Mutations in a minibinder against a cupin domain protein

A methionine on one of the target's strands lay at the heart of the site, touched by both a helix and a strand of the starting 74-residue minibinder. The target was an (S)-ureidoglycine aminohydrolase cupin domain-containing protein. All structures and outcomes here were computed, not measured, and real binding may differ.

Target sequence: MSRFVIAFLAGACLSAPTFAGDDMTKHPQKMSKAEIAGEIFKDKRLVVMTHEGEEGPYQTEDVETFLSTDKKFDSGMYRSGPVRMTLEPYGVDEFMYFLEGGVTLTSDDGTVTEIKAGDAVTIGKEWRGTWDTKGYTKIYVIYSPTPMVGEE

Starting binder: MKKKLSPIQYMFIARALLRKVDAERAVVHVEEGTLIMYITADVTEEELKKLLESARKIEKRYGIKIYLFITPKQ

In the starting model, the binder's first helix lay across that methionine, target Met49, and set Arg15 among the target's acidic Asp62, Glu64 and Asp74. The binder's first strand paired with target Val48 to Glu52. Its third strand and second helix met the target's N-terminal segment, while both helices touched the C-terminal tail around Val149. Each variant carried one binder mutation, made on the current lead, which at first was the starting design.

Lysine in place of Glu47, in the second helix, yielded a predicted binder equivalent to the starting design. Neither side chain kept a steady contact with the target, which probably explained why reversing the charge mattered so little. The mutation was not kept.

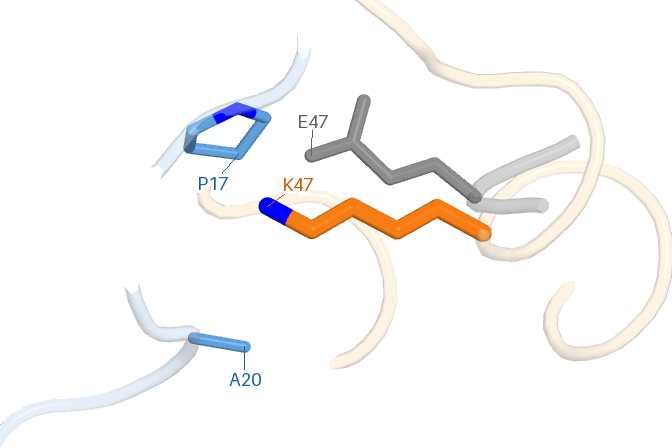
Lysine (orange) in place of Glu47 (gray), with target Pro17 and Ala20 in blue, the colours used in all close-ups. These views use one predicted model apiece and draw its polar contacts as dashes; the discussion ignores those that don't recur across predictions.

When valine was introduced in place of Leu18, in the first helix, the predicted verdict was no change. Both residues rested against target Val47. The binder shifted, gaining contacts with target Leu87 and Tyr90 and trading others around Val149. A smaller hydrophobic side chain seemed sufficient, but the leucine stayed.

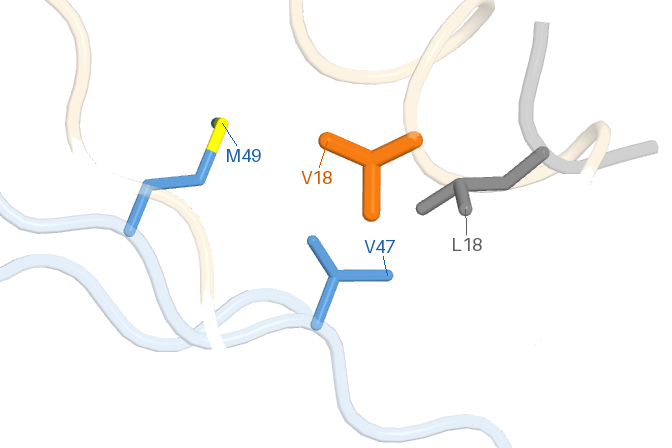
Valine in place of Leu18, with target Val47 and Met49.

The binder with arginine in place of Ala23, in the loop after the first helix, was expected to bind more avidly than the current lead. Alanine had made no steady contact. Arginine lay against target Arg45 and hydrogen-bonded to the backbone of Arg45 and Leu46, while binder Asp22 gained contact with target Phe19. Its length and hydrogen-bond donors apparently suited this loop despite the positive charges nearby. This variant became the lead.

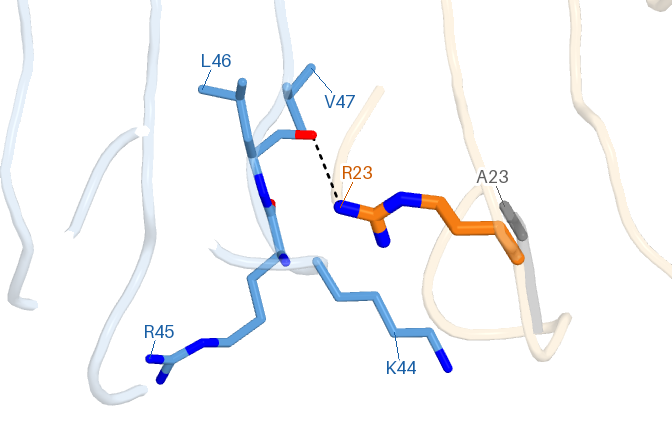
Arginine in place of Ala23, with target Lys44, Arg45, Leu46 and Val47.

With arginine in place of Tyr62, in the second helix, modelled recognition of the target was poorer than in the current lead. The tyrosine had leaned on target Val149, whereas arginine only grazed Val149 and Gly150. Binder Gln9, Phe12 and Ile13 also lost Val149, although Ala16 gained it. The aromatic ring probably helped seat the target's tail, and it was retained.

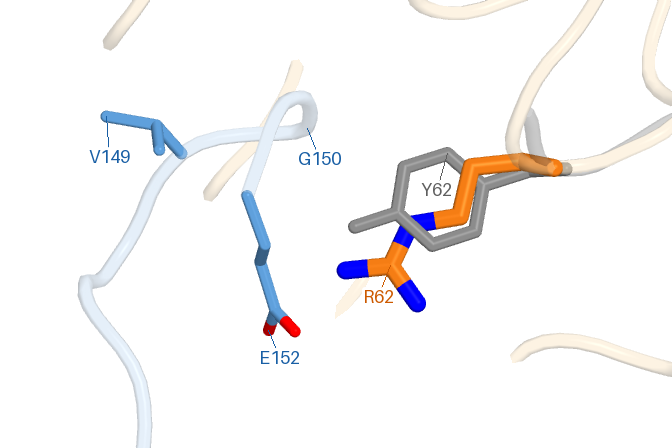
Arginine in place of Tyr62, with target Val149, Gly150 and Glu152.

Glutamine in place of the new Arg23 yielded a looser predicted binder. It hydrogen-bonded to the backbone of target Lys44, but gave up arginine's bonds to Arg45 and Leu46 and its close fit against Arg45. A shorter, neutral donor seemed unable to do the same job, so arginine remained.

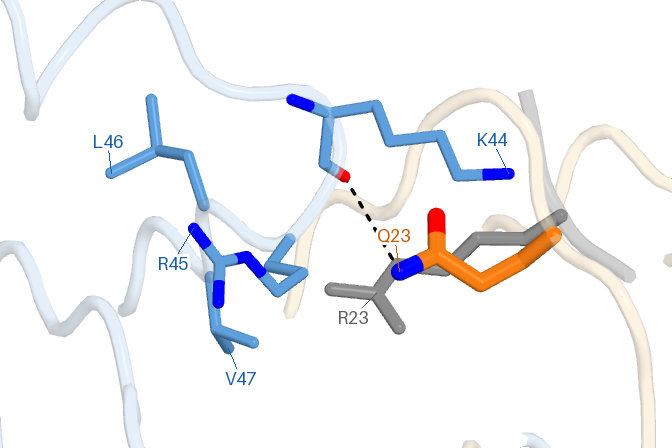
Glutamine in place of Arg23, with target Lys44, Arg45, Leu46 and Val47.

When leucine was introduced in place of Ile70, in the third strand, the computed verdict was no change. The backbone hydrogen bonds to target Val5 and Ala7 survived, while the side-chain contact with Ile6 lapsed. That contact appeared dispensable, and the lead stayed as it was.

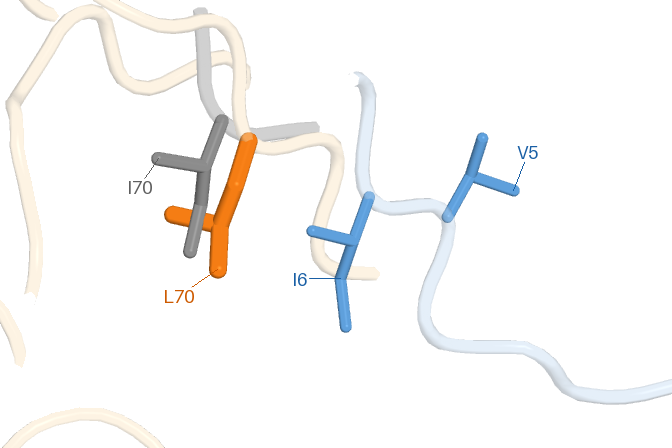
Leucine in place of Ile70, with target Val5 and Ile6.

The binder with methionine in place of Glu45, in the second helix, was expected to bind about as avidly as the current lead. Neither residue engaged the target steadily, so the added hydrophobic surface seemingly found no partner. The mutation was set aside.

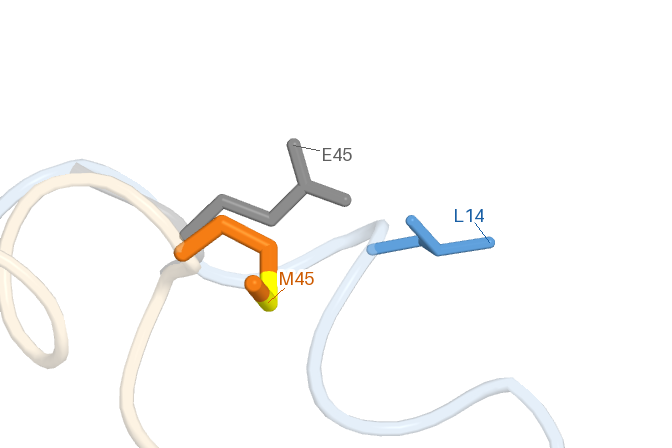
Methionine in place of Glu45, with target Leu14.

In the variant with lysine in place of Leu18, predicted recognition was poorer than in the current lead. Lysine still touched target Val47, and it added contact with Arg45 and a hydrogen bond to the Lys44 backbone. However, binder Arg15 lost its salt bridge to target Glu64, and contacts with the tail shifted. Since valine had been tolerated, the likely problem was a charge on a hydrophobic spot beside basic residues. Leucine was retained.

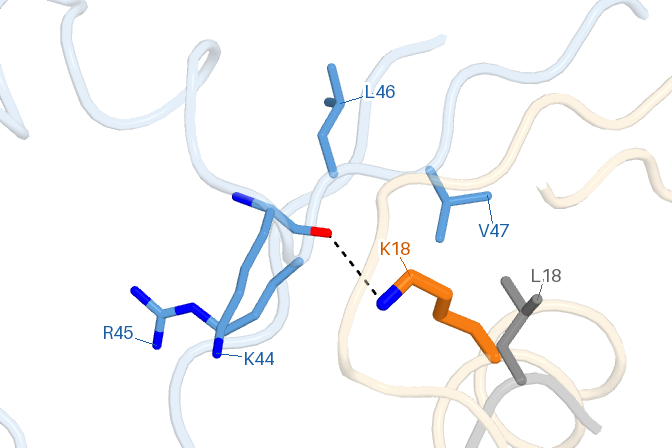
Lysine in place of Leu18, with target Lys44, Arg45, Leu46 and Val47.

Valine in place of Ile70 yielded a binder predicted to match the current lead. It only brushed target Ala7, without isoleucine's steady backbone pairing or its contact with Ile6. The contacts did not explain why this cost so little, but all the aliphatic residues tried here fared alike. Isoleucine stayed.

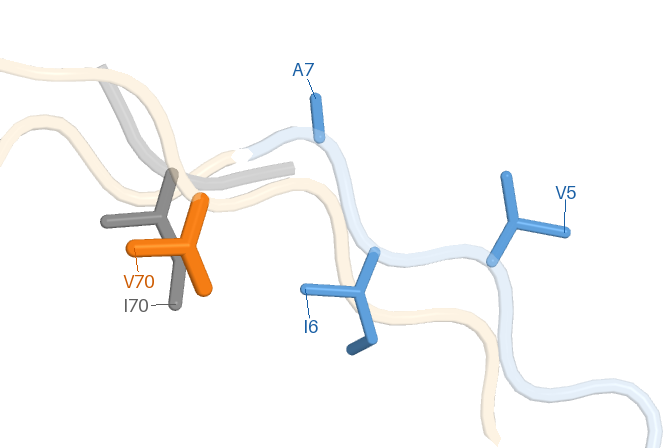
Valine in place of Ile70, with target Val5, Ile6 and Ala7.

When asparagine was introduced in place of Ala16, in the first helix, the predicted verdict was impairment. Alanine had sat against target Gly150 and Glu151. Asparagine touched Val149 and hydrogen-bonded to Glu151, which also gained polar contacts with binder Lys20 and Ser54. Yet binder Gln9, Phe12 and Ile13 all lost Val149. The larger side chain probably nudged the tail from its hydrophobic seat, and the mutation was dropped.

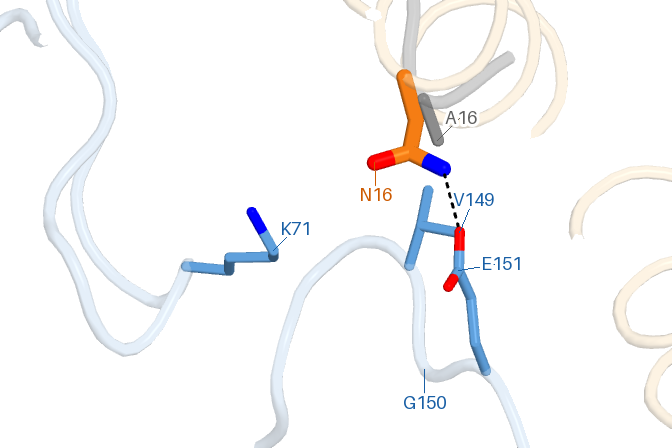
Asparagine in place of Ala16, with target Lys71, Val149, Gly150 and Glu151.

The binder with leucine in place of Met11, in the first helix, was expected to bind more avidly than the current lead. Both residues met target Met49, Asp62 and Tyr78. Elsewhere, binder Tyr62 gained a hydrogen bond to target Glu152 and binder Ile8 lost target Tyr90, but both changes had also occurred with leucine at position 70, to no benefit. The contacts therefore left the gain unexplained, though the branched, less flexible leucine may have fitted more snugly. This variant became the lead, carrying Leu11 and Arg23.

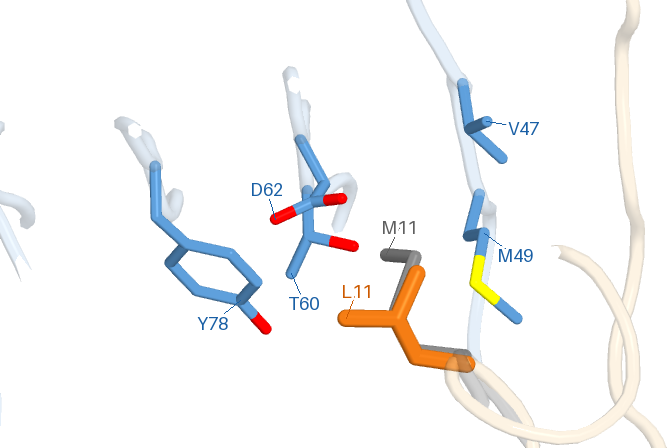
Leucine in place of Met11, with target Val47, Met49, Thr60, Asp62 and Tyr78.

With lysine in place of Arg15, in the first helix, computed recognition was about equal to that of the current lead. Lysine preserved the salt bridges to target Asp62, Glu64 and Asp74 but lost the hydrogen bond to Tyr140. This acidic patch seemed to care more about positive charge than about which group supplied it. Arginine was retained.

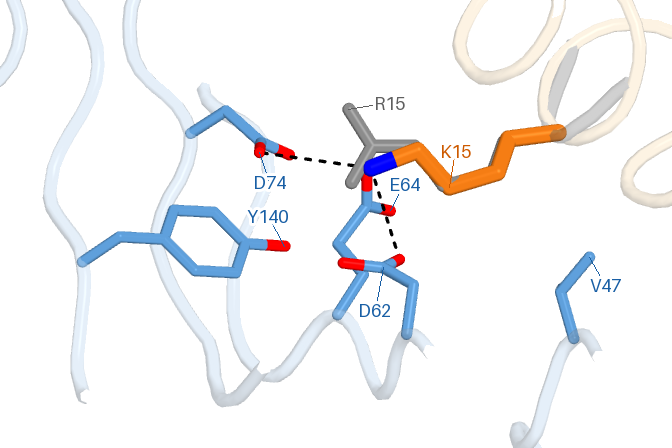
Lysine in place of Arg15, with target Asp62, Glu64, Asp74 and Tyr140.

Threonine in place of Val27, in the first strand, yielded a predicted binder equivalent to the current lead. Both of these similarly shaped residues only skimmed target Val48, so the added hydroxyl presumably had little to act on. The mutation was not kept.

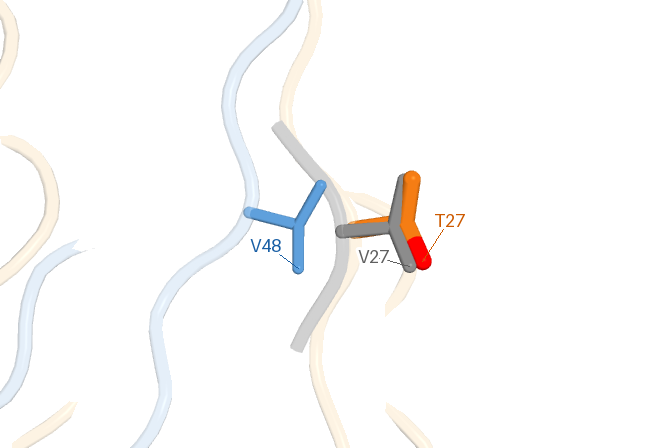
Threonine in place of Val27, with target Val48.

When glycine was introduced in place of Leu48, in the second helix, the modelled verdict was no change. Leucine had held no steady target contact, and glycine came only marginally close to target Ile6. Binder Arg56 lost its contact with target Phe4. The side chain appeared to contribute little to binding, though glycine generally weakens helices. Leucine stayed.

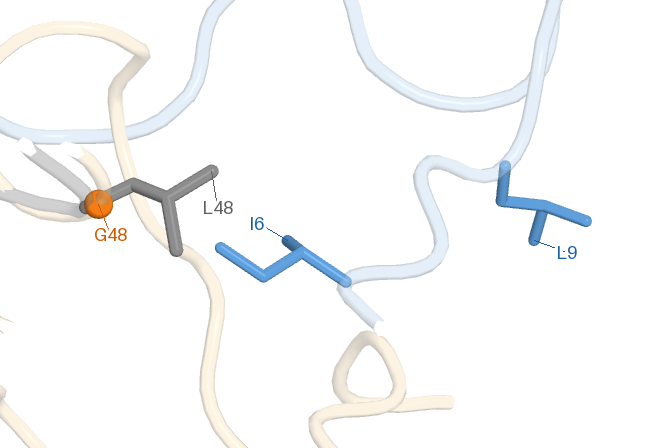
Glycine in place of Leu48, with target Ile6 and Leu9.

The binder with methionine in place of Leu48 was expected to bind about as avidly as the current lead. Unlike leucine, methionine settled against target Ile6, and binder Asp42 and Thr44 picked up target Ala16. Together with the glycine result, this suggested a position indifferent to side-chain size. The lead was unchanged.

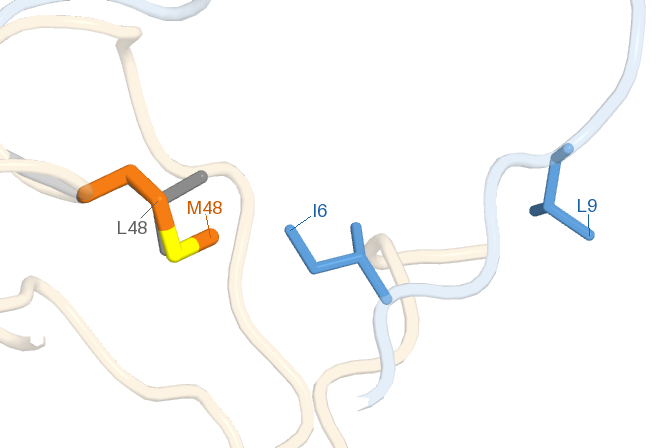
Methionine in place of Leu48, with target Ile6 and Leu9.

In the variant with asparagine in place of His29, in the first strand, predicted recognition was level with that of the current lead. Each residue made only glancing contact with target Thr50. The strand paired through the backbone of the neighbouring binder residues, which probably left this side chain free to vary. Histidine remained.

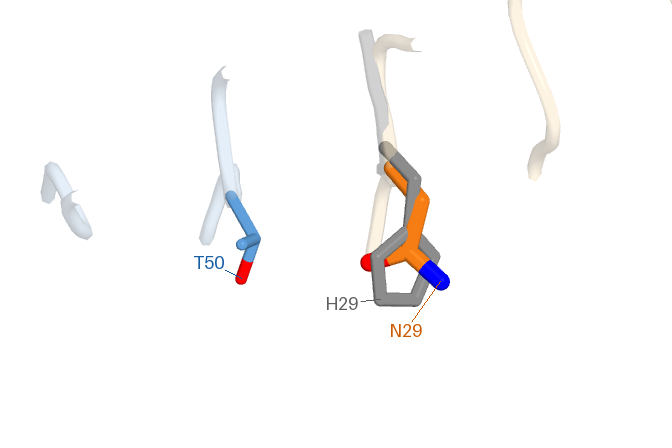
Asparagine in place of His29, with target Thr50.

Proline in place of Arg25, in the loop entering the first strand, yielded a tighter predicted binder. Arginine had made no steady contact, whereas proline nestled against target Lys44 and Leu46. Binder Ala26 also gained backbone hydrogen bonds to target Leu46 and Val48, lengthening the strand pairing. The rigid ring may have held the loop in a shape suited to that pairing, and removing a positive charge near Lys44 may have helped. This variant became the lead.

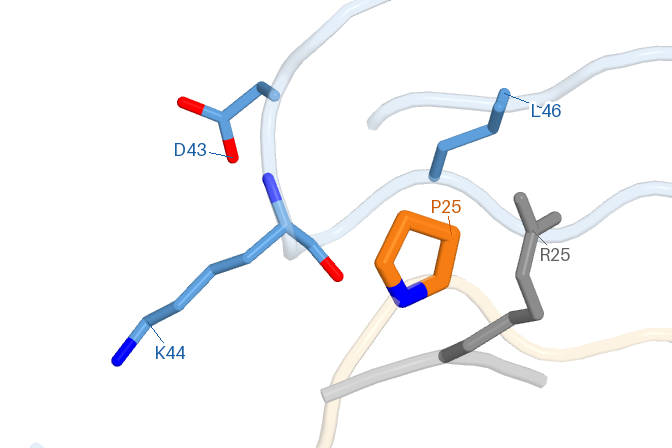
Proline in place of Arg25, with target Asp43, Lys44 and Leu46.

When arginine was introduced in place of Lys20, in the first helix, the predicted verdict was no change. Both side chains stayed at the fringe of target Phe19, so exchanging one long cation for another seemed to alter little. Lysine was retained.

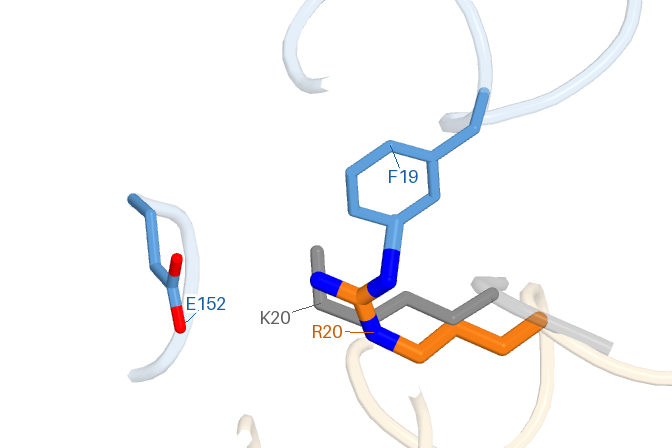
Arginine in place of Lys20, with target Phe19 and Glu152.

The best design overall thus carried leucine in place of Met11, arginine in place of Ala23 and proline in place of Arg25. It was predicted to bind far better than the starting design, with a confidently modelled interface.

Final binder: MKKKLSPIQYLFIARALLRKVDREPAVVHVEEGTLIMYITADVTEEELKKLLESARKIEKRYGIKIYLFITPKQ

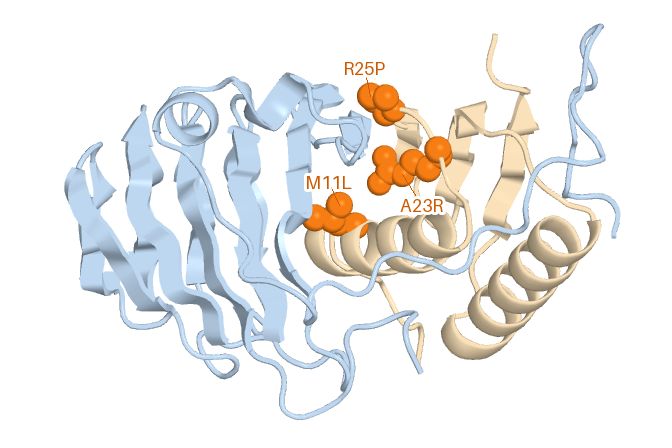
The whole final complex, with the target pale blue, the binder pale orange and the side chains that differ from the start as orange spheres.

For this target, the predictions favored a binder helix with leucine at position 11 against target Met49 and Tyr78, a hydrophobic residue at 18 against Val47, and arginine or lysine at 15 facing Asp62, Glu64 and Asp74. In the following loop they favored arginine at 23, reaching the target backbone from Lys44 to Leu46, and proline at 25, leading into a strand paired with target Leu46 to Glu52. The target's tail was best served by a small residue at binder position 16 and tyrosine at 62, with binder Phe12 and Ile13 against Val149. The binder's third strand paired with the target's N-terminal segment and accepted each aliphatic residue tried at 70.

The predictions disfavored lysine at binder position 18, asparagine at 16, arginine at 62, and the shorter alanine or glutamine at 23. New polar contacts did not make up for disturbed hydrophobic ones, and the mutations tried at the peripheral binder positions 20, 27, 29, 45, 47 and 48 made little predicted difference.